# Designing a nanobody against bacteriohemerythrin

The target is bacteriohemerythrin from Ferrovum.

Target sequence: MYIHWDKSYEIGNPLIDTEHRLLIMLFRKLDVAIKSAEPEATIMRILLEVKKFADFHFTSEENLMHEVGYPDTAAHEEIHSALLAQLEVMIGRVSKKREMPDDLLYFLNEWILQHIAQEDQKIADFARFSEHRPIGEFTYPEYI

Starting nanobody, numbered sequentially along the chain: EVQLVESGGGLVQAGGSLRLSCVASGITLRKNLLAWYRQPPGNERDWVATILLTLTSYADSVKGRFTVSRDNAKNTLYLQMNSLEPEDTATYYCWDFNNDIWGQGTLVTVSS

This is the structural model for those sequences.
Amino acid sequence: MYIHWDKSYEIGNPLIDTEHRLLIMLFRKLDVAIKSAEPEATIMRILLEVKKFADFHFTSEENLMHEVGYPDTAAHEEIHSALLAQLEVMIGRVSKKREMPDDLLYFLNEWILQHIAQEDQKIADFARFSEHRPIGEFTYPEYI
Amino acid sequence: EVQLVESGGGLVQAGGSLRLSCVASGITLRKNLLAWYRQPPGNERDWVATILLTLTSYADSVKGRFTVSRDNAKNTLYLQMNSLEPEDTATYYCWDFNNDIWGQGTLVTVSS
């Protein structure tokens, strides 16, 4: 499986777009380390980096959801918690059972990266809609 | 103990539909990574579909025909199989990734 930047990961939020690029770079760093047969300790350090950054990125998304009043915030926070929990289980299997690293790369691509691409676009779409809605009796001329 | 029990298999004609169930006891399925696999006669076990909360993923061979879902109140995982083909003939298994447990399987036979 080959992990590449795709323009569909750009949602028009500068912070989130930067975080998407960094996350994809970390996934590629992990892929290179696995394919180069780097020591297990090196693989585990990169996995910790991925976990911490995924957690950070989910927090950024959650903050954005709260800022814009995204109606499905609670459901998405639960998805984020479940993805992090599954990542933790997978990392533990690699450490204890020597689970195949390719299975971990598949999980990262199918579950973490696909979720990010799909859900971040929905949040961004909602945020743009909310910016154009009137606020009570006050209207922002430059937003209409 | 902790068990997964599949049901709903049987004989169906090509083009037909079946819904498989996987009932869990001793564990709660809601937040777990759950999957359906199938083993065609004389072949290795193949991945079919995976679900985590509302997120789903499907093998290319079943996309658009099969739907995985979960009923949290019944602690049950489902696989809705539509437009069945003879190539779908297999024993179907559910799997809980978090606990690394499998069901016993349910046989699906699709005749032409």

All structures and outcomes here are computed predictions, and none has been tested by experiment.

## Trial 1: L53F

L53F, in the binder's CDR2, scores below the starting design. Leu53 packs against Glu78 and Ile79 on a target helix, and the phenylalanine variant cannot be placed with confidence. A rigid ring may be too bulky here. The start remains the running best.

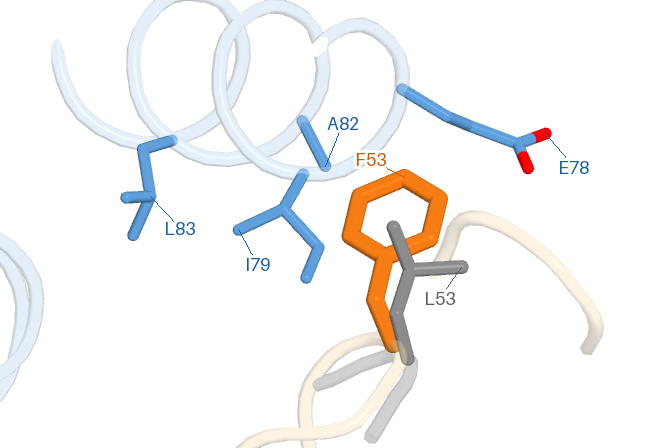
L53F, overlaid on the earlier pose, near target Glu78, Ile79, Ala82 and Leu83, with the old side chain gray, the new one orange and the target's residues blue. Only one of the repeated predictions is pictured each time, with dashes for its possible hydrogen bonds; the text counts only contacts that most of the models share.

## Trial 2: L53F + D100Q

L53F + D100Q is far inferior by the score, again with an uncertain pose. The binder's Asp100, in CDR3, only grazes target Arg93. Since the drop exceeds that of L53F alone, removing a negative charge near this arginine may add to the cost. Neither substitution is kept.

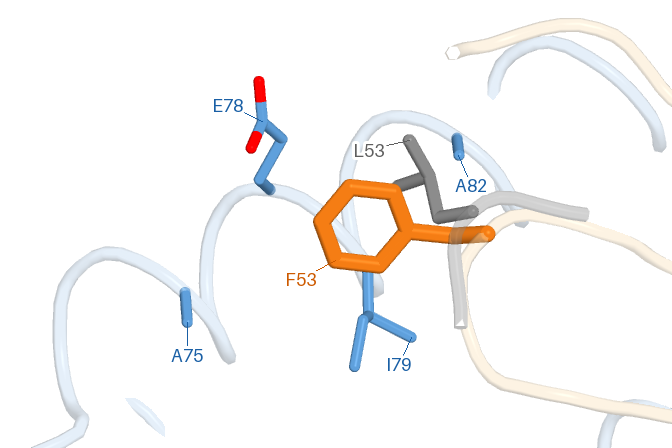
L53F with target Ala75, Glu78, Ile79 and Ala82.

## Trial 3: L55I

L55I is expected to hurt and is discarded. Leu55 in CDR2 lies against the target's Ile79, Trp111 and His115. Isoleucine is equally hydrophobic but branches closer to the backbone, so shape may matter, although no dependable pose emerges to confirm this.

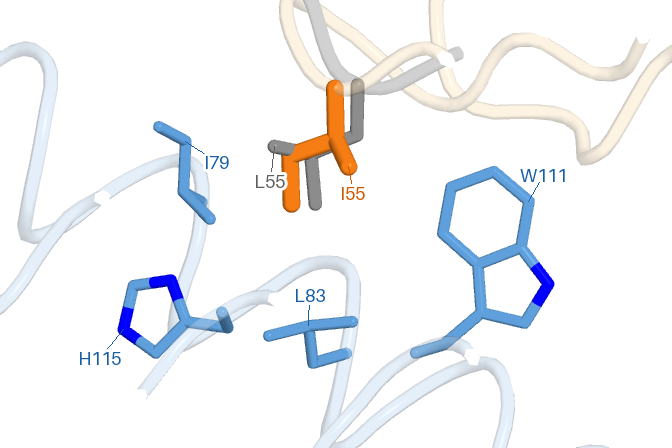
L55I with target Ile79, Leu83, Trp111 and His115.

## Trial 4: L53V + D100E

L53V + D100E scores above the start and becomes the running best. The smaller Val53 keeps the packing on target Glu78 and Ile79. Glu100, one methylene longer than aspartate, now packs on target Arg93 and forms salt bridges with both Arg93 and Arg98. That extra reach is a plausible source of the gain, but the two substitutions are not tested separately.

Elsewhere, the binder's Lys31 trades its salt bridge with Glu78 for a hydrogen bond to Ser81. Binder Ser57 gains packing on Trp111, while binder Phe97 leaves Val89.

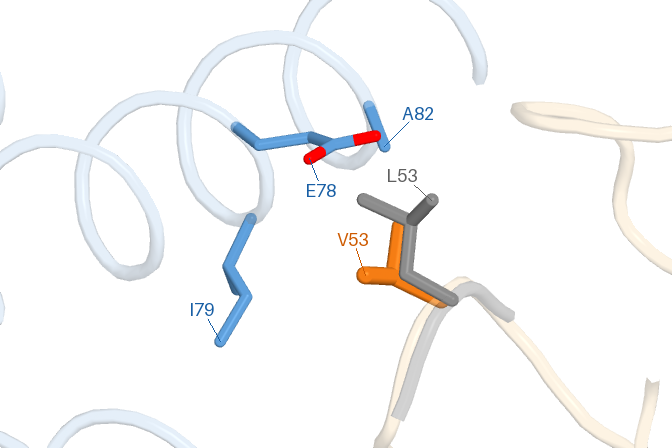
L53V with target Glu78, Ile79 and Ala82.

## Trial 5: N98L

By the score, N98L is inferior to the running best and is not adopted. The binder's Asn98, in CDR3, hydrogen-bonds to target Gln86. Leucine gives up that bond for packing on Val89, while the backbone bond to Arg93 persists. The binder's Arg30 and Leu33 gain some packing, but its Phe97 stops packing on Gln86, Met90 and Arg93. The cost may lie in disturbing this neighbor, in this particular design.

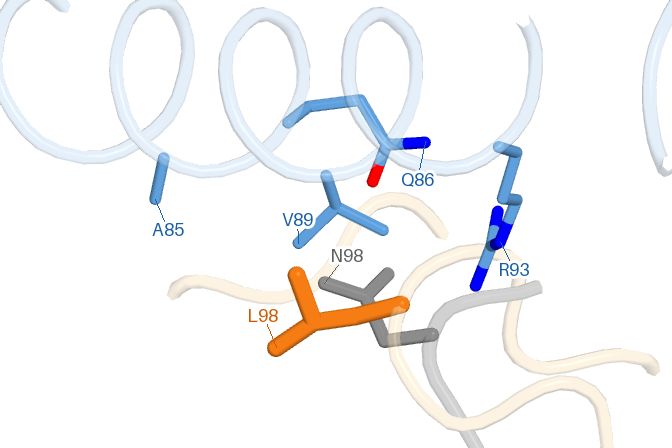
N98L with target Ala85, Gln86, Val89 and Arg93.

## Trial 6: L52F + V53L + T54M

L52F + V53L + T54M scores far below the running best and is dropped. In CDR2, Leu52 nestles among the target's Ala82, Leu83, Phe107 and Trp111, Val53 rests on Glu78 and Ile79, and Thr54 only brushes Ile79. Enlarging all three could crowd the loop against the helices, but the pose is too uncertain to locate a clash.

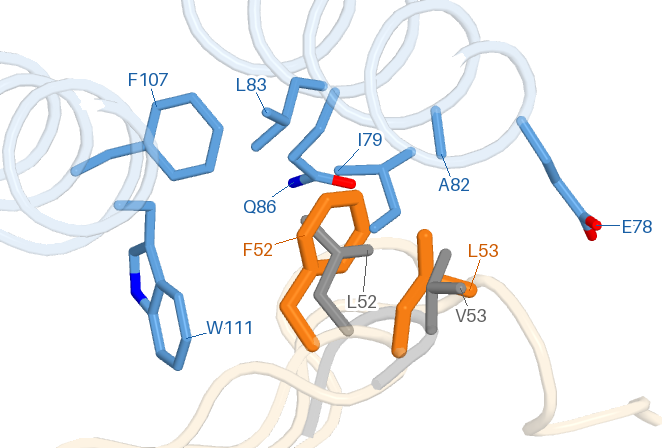
L52F and V53L with target Glu78, Ile79, Ala82, Leu83, Gln86, Phe107 and Trp111.

## Trial 7: R30I + K31F

R30I + K31F is expected to hurt greatly and is set aside. These CDR1 positions make polar contacts: Arg30 forms a salt bridge with target Glu78, and Lys31 a hydrogen bond with Ser81. Hydrophobic side chains can supply neither. The variant has no reliable pose, and the two effects cannot be separated.

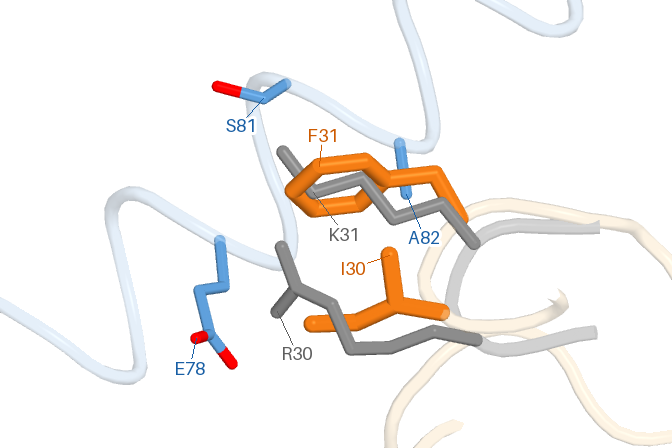
R30I and K31F with target Glu78, Ser81 and Ala82.

## Trial 8: V53T + E100D

With V53T + E100D, the design is far inferior by the score, so Val53 and Glu100 stay. Threonine puts a hydroxyl where valine packs on target Glu78 and Ile79, and aspartate shortens the side chain that reaches target Arg93 and Arg98. Either could matter, since the model settles on no clear arrangement.

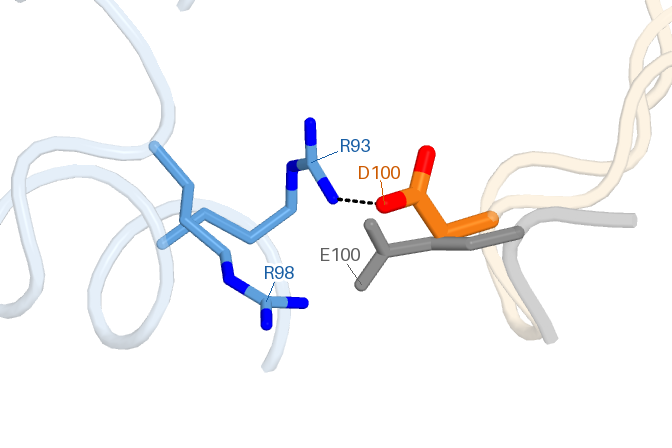
E100D with target Arg93 and Arg98.

## Trial 9: L52W + N98T

L52W + N98T scores well below the running best and is not retained. Tryptophan is much larger than the leucine that fits between target Ala82, Leu83, Phe107 and Trp111. Threonine may also be too short to keep the hydrogen bond from binder position 98 to Gln86. With the pose in doubt, both explanations are tentative.

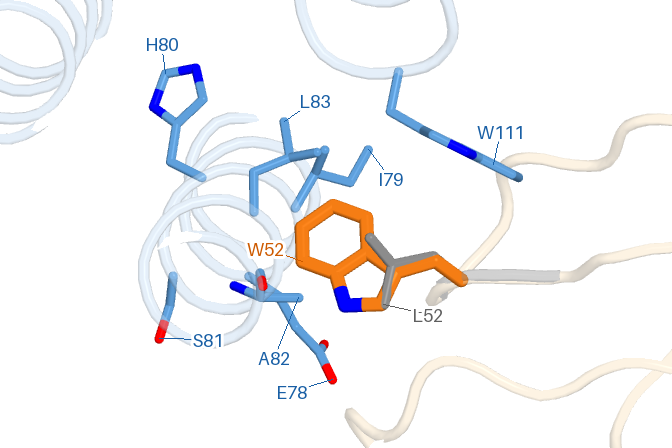
L52W, overlaid on the earlier pose, with target residues including Ile79, Ala82, Leu83 and Trp111.

## Trial 10: L52I + E100I

L52I + E100I is expected to hurt badly, and the running best stands. Ile52 alters the branching of the side chain facing the target's hydrophobic patch, while Ile100 removes the charge paired with target Arg93 and Arg98. No trustworthy pose results, and the lost charge prevents a clean verdict on Ile52.

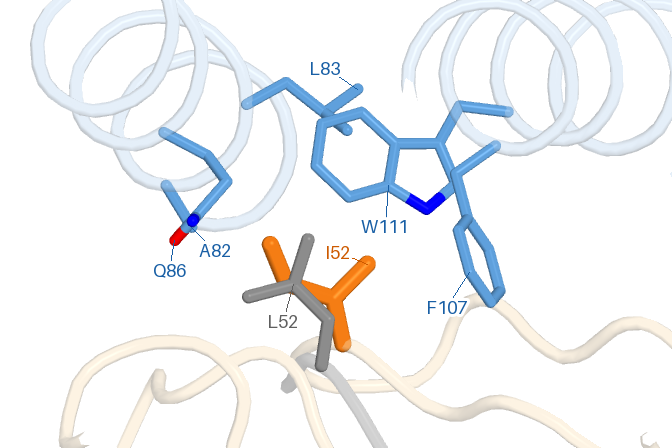
L52I with target Ala82, Leu83, Gln86, Phe107 and Trp111.

## Trial 11: F97Y

F97Y is superior by the score and becomes the running best. Phe97 in CDR3 packs on the target's Gln86, Met90, Arg93 and Glu99, and its backbone hydrogen-bonds to Arg93. Tyrosine keeps all of this except the Gln86 contact, and adds hydrogen bonds to Arg93 and Glu99. Here a single substitution accounts for the gain. The likely reason is that the ring preserves packing while the new hydroxyl finds polar partners at its edge.

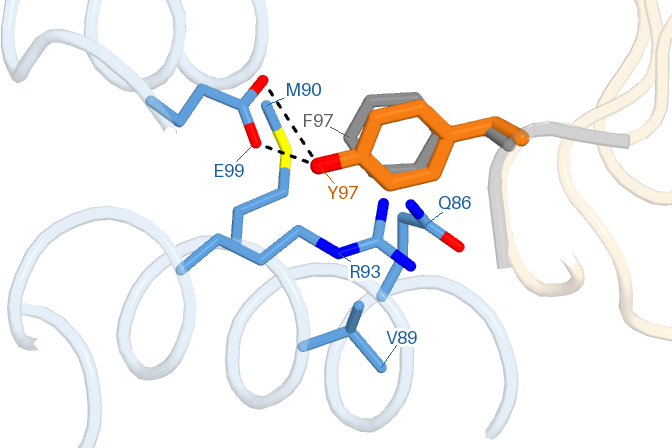
F97Y with target Gln86, Val89, Met90, Arg93 and Glu99.

## Trial 12: T50S + S57R + N98L

T50S + S57R + N98L is expected to help, and all three pass into the running best. In CDR2, Ser50 packs on target Trp111 as threonine did. Arg57 retains serine's contact with Trp111, hydrogen-bonds to Tyr106, and both packs on Glu110 and forms a salt bridge with it. Its long, positively charged side chain suits an acid beside aromatic residues.

Leu98 again exchanges the Gln86 hydrogen bond for packing on Val89, this time without a loss of packing at binder position 97. Its neighbor is now tyrosine, which may hold on better, or the other substitutions may simply outweigh its cost. Arg57 adds the most visible interactions, but its contribution is not isolated.

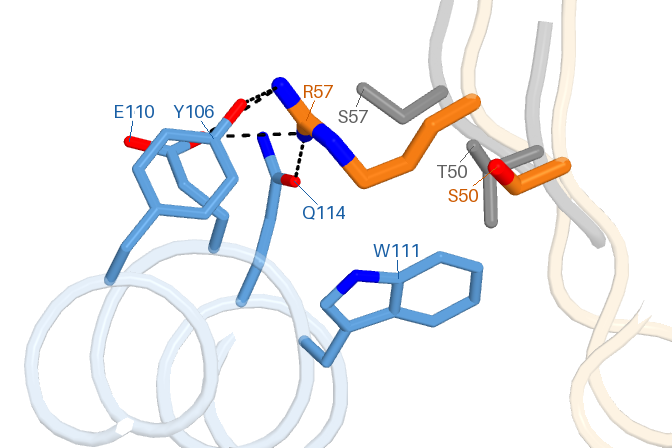
T50S and S57R with target Tyr106, Glu110, Trp111 and Gln114.

## Trial 13: Y97F + L98N + E100D

Y97F + L98N + E100D, which restores the original CDR3, scores far below the running best and is discarded. Phe97 loses tyrosine's additional hydrogen bonds to target Arg93 and Glu99, along with packing on Gln86 and Glu99. Asp100 loses both salt bridges and scarcely reaches Arg93. Asn98 swaps Val89 packing for its old bond to Gln86, and binder Leu52 shifts from Phe107 to Gln86. Together, these changes suggest that the polar network around Arg93 matters.

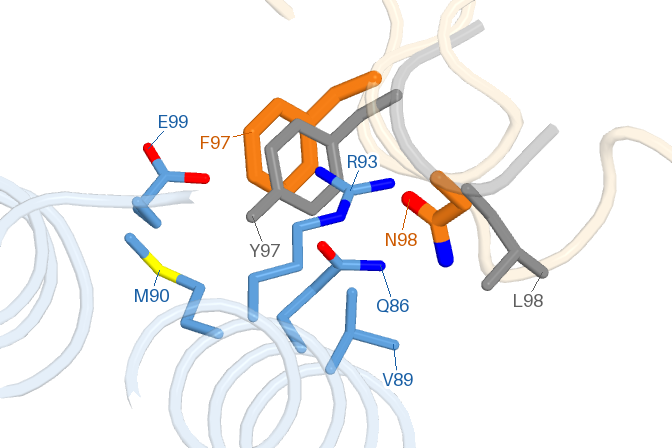
Y97F and L98N with target Gln86, Val89, Met90, Arg93 and Glu99.

## Trial 14: R30P

R30P scores about level with the running best, which keeps its arginine. Proline loses the salt bridge to target Glu78 and makes no lasting contact of its own, so that bridge appears to contribute little. This hints that losing it was not the main problem in trial 7, though the replacement and the surrounding design differ.

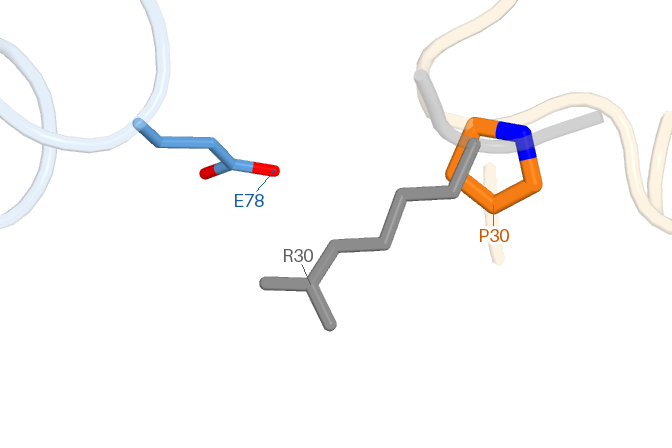
R30P with target Glu78.

## Trial 15: R57E + E100L

R57E + E100L is expected to hurt substantially and is not kept. Glu57 still packs on target Trp111, but loses the Tyr106 hydrogen bond and places a negative charge beside Glu110. Leu100 packs on target Arg93 but cannot form either salt bridge. The binder's Leu52, Leu55 and Tyr97 also shed some packing, while Leu33 gains Phe107. Packing alone apparently cannot replace complementary charge, although the two positions are not separated.

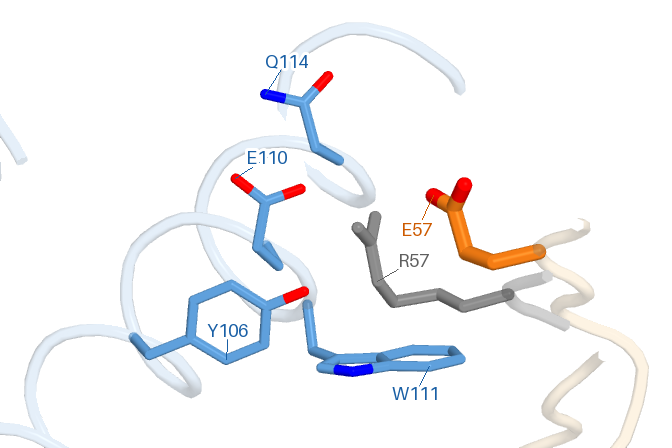
R57E with target Tyr106, Glu110, Trp111 and Gln114.

## Trial 16: L52W + L98V

The score marks L52W + L98V as far inferior, and both leucines stay. Valine shortens the side chain resting on target Val89, while tryptophan again brings bulk to the patch around Leu83 and Trp111. As in trial 9, no convincing pose is found. Trp52 is the shared suspect, though it is never tried alone.

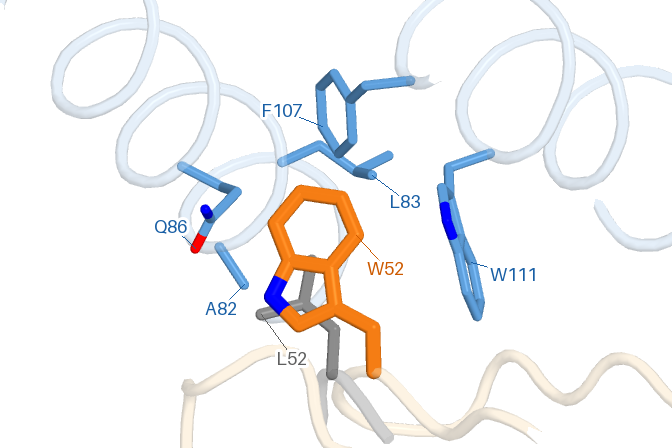
L52W with target Ala82, Leu83, Gln86, Phe107 and Trp111.

## Trial 17: V53L + R57S + Y97F

V53L + R57S + Y97F scores far below the running best and is set aside. Leu53 adds packing on target Ala82, Phe97 exchanges Glu99 for Val89, and Leu52 moves from Phe107 to Gln86. Ser57 touches Trp111 and hydrogen-bonds to Glu110, but the salt bridge and the Tyr106 bond disappear, as do the hydrogen bonds from tyrosine's hydroxyl. The new packing seems not to repay these polar losses.

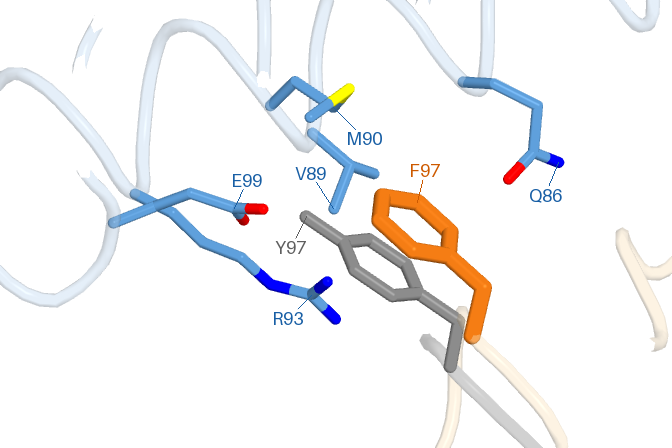
Y97F with target Gln86, Val89, Met90, Arg93 and Glu99.

## Trial 18: L33F + V53I + R57S

L33F + V53I + R57S is expected to hurt considerably and is not adopted. Phenylalanine enlarges the CDR1 residue lying against target Gln86 and Trp111, isoleucine adds bulk by Ile79, and serine removes the charge facing Glu110. The pose is unresolved, so contacts cannot show which matters most.

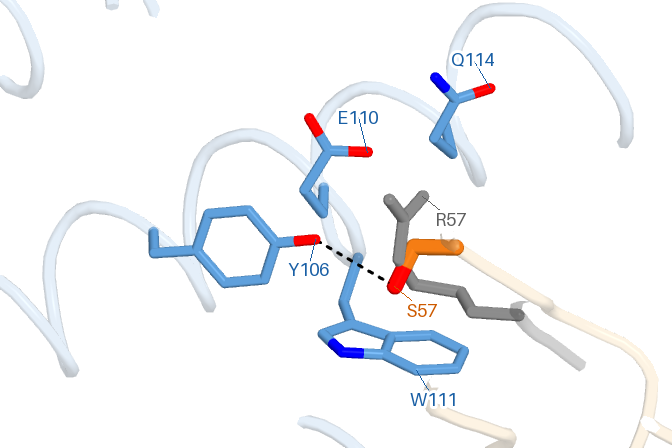
R57S with target Tyr106, Glu110, Trp111 and Gln114.

## The overall best design

The best design comes from trial 12 and carries T50S + L53V + S57R + F97Y + N98L + D100E. It scores far above the start, and its predicted interface is moderately confident.

Final sequence: EVQLVESGGGLVQAGGSLRLSCVASGITLRKNLLAWYRQPPGNERDWVASILVTLTRYADSVKGRFTVSRDNAKNTLYLQMNSLEPEDTATYYCWDYLNEIWGQGTLVTVSS

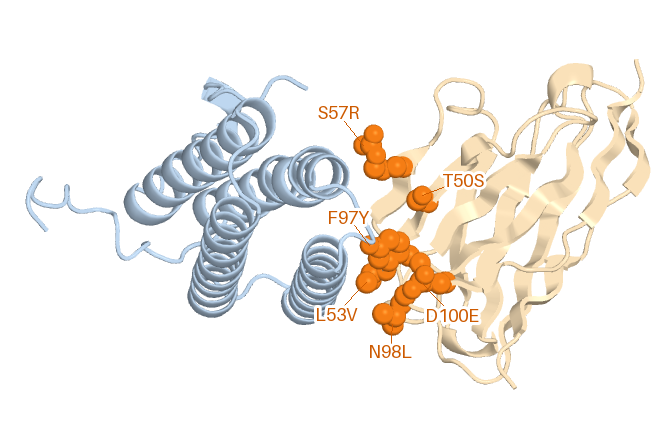
The final complex, with the target pale blue, the binder pale orange and side chains that differ from the start as orange spheres.

## What this target wants from a binder

The predictions favor compact aliphatic side chains against the target's helical surface of Ile79, Ala82, Leu83, Phe107 and Trp111. The binder's Leu52, Val53 and Leu55 cover it, with Leu33 and Ser50 also touching Trp111. Phe53 and Ile55 each score lower alone, and every variant replacing Leu52 scores far lower, though always with other substitutions present.

Around this patch, the predictions favor polar groups with enough reach. Binder Tyr97 has the clearest support, packing on Met90 while hydrogen-bonding to Arg93 and Glu99. Binder Glu100 pairs with target Arg93 and Arg98, and binder Arg57 with Glu110 and Tyr106, although evidence for both comes from combined substitutions. Leucine at binder position 98 packs on Val89 but is not shown to help by itself, and Arg30 appears dispensable.

The features to avoid, on these predictions, are aromatic bulk at binder positions 52 and 53, isoleucine at 55, a short or acidic residue at 57, loss of the hydroxyl at 97, and a shortened or uncharged side chain at 100.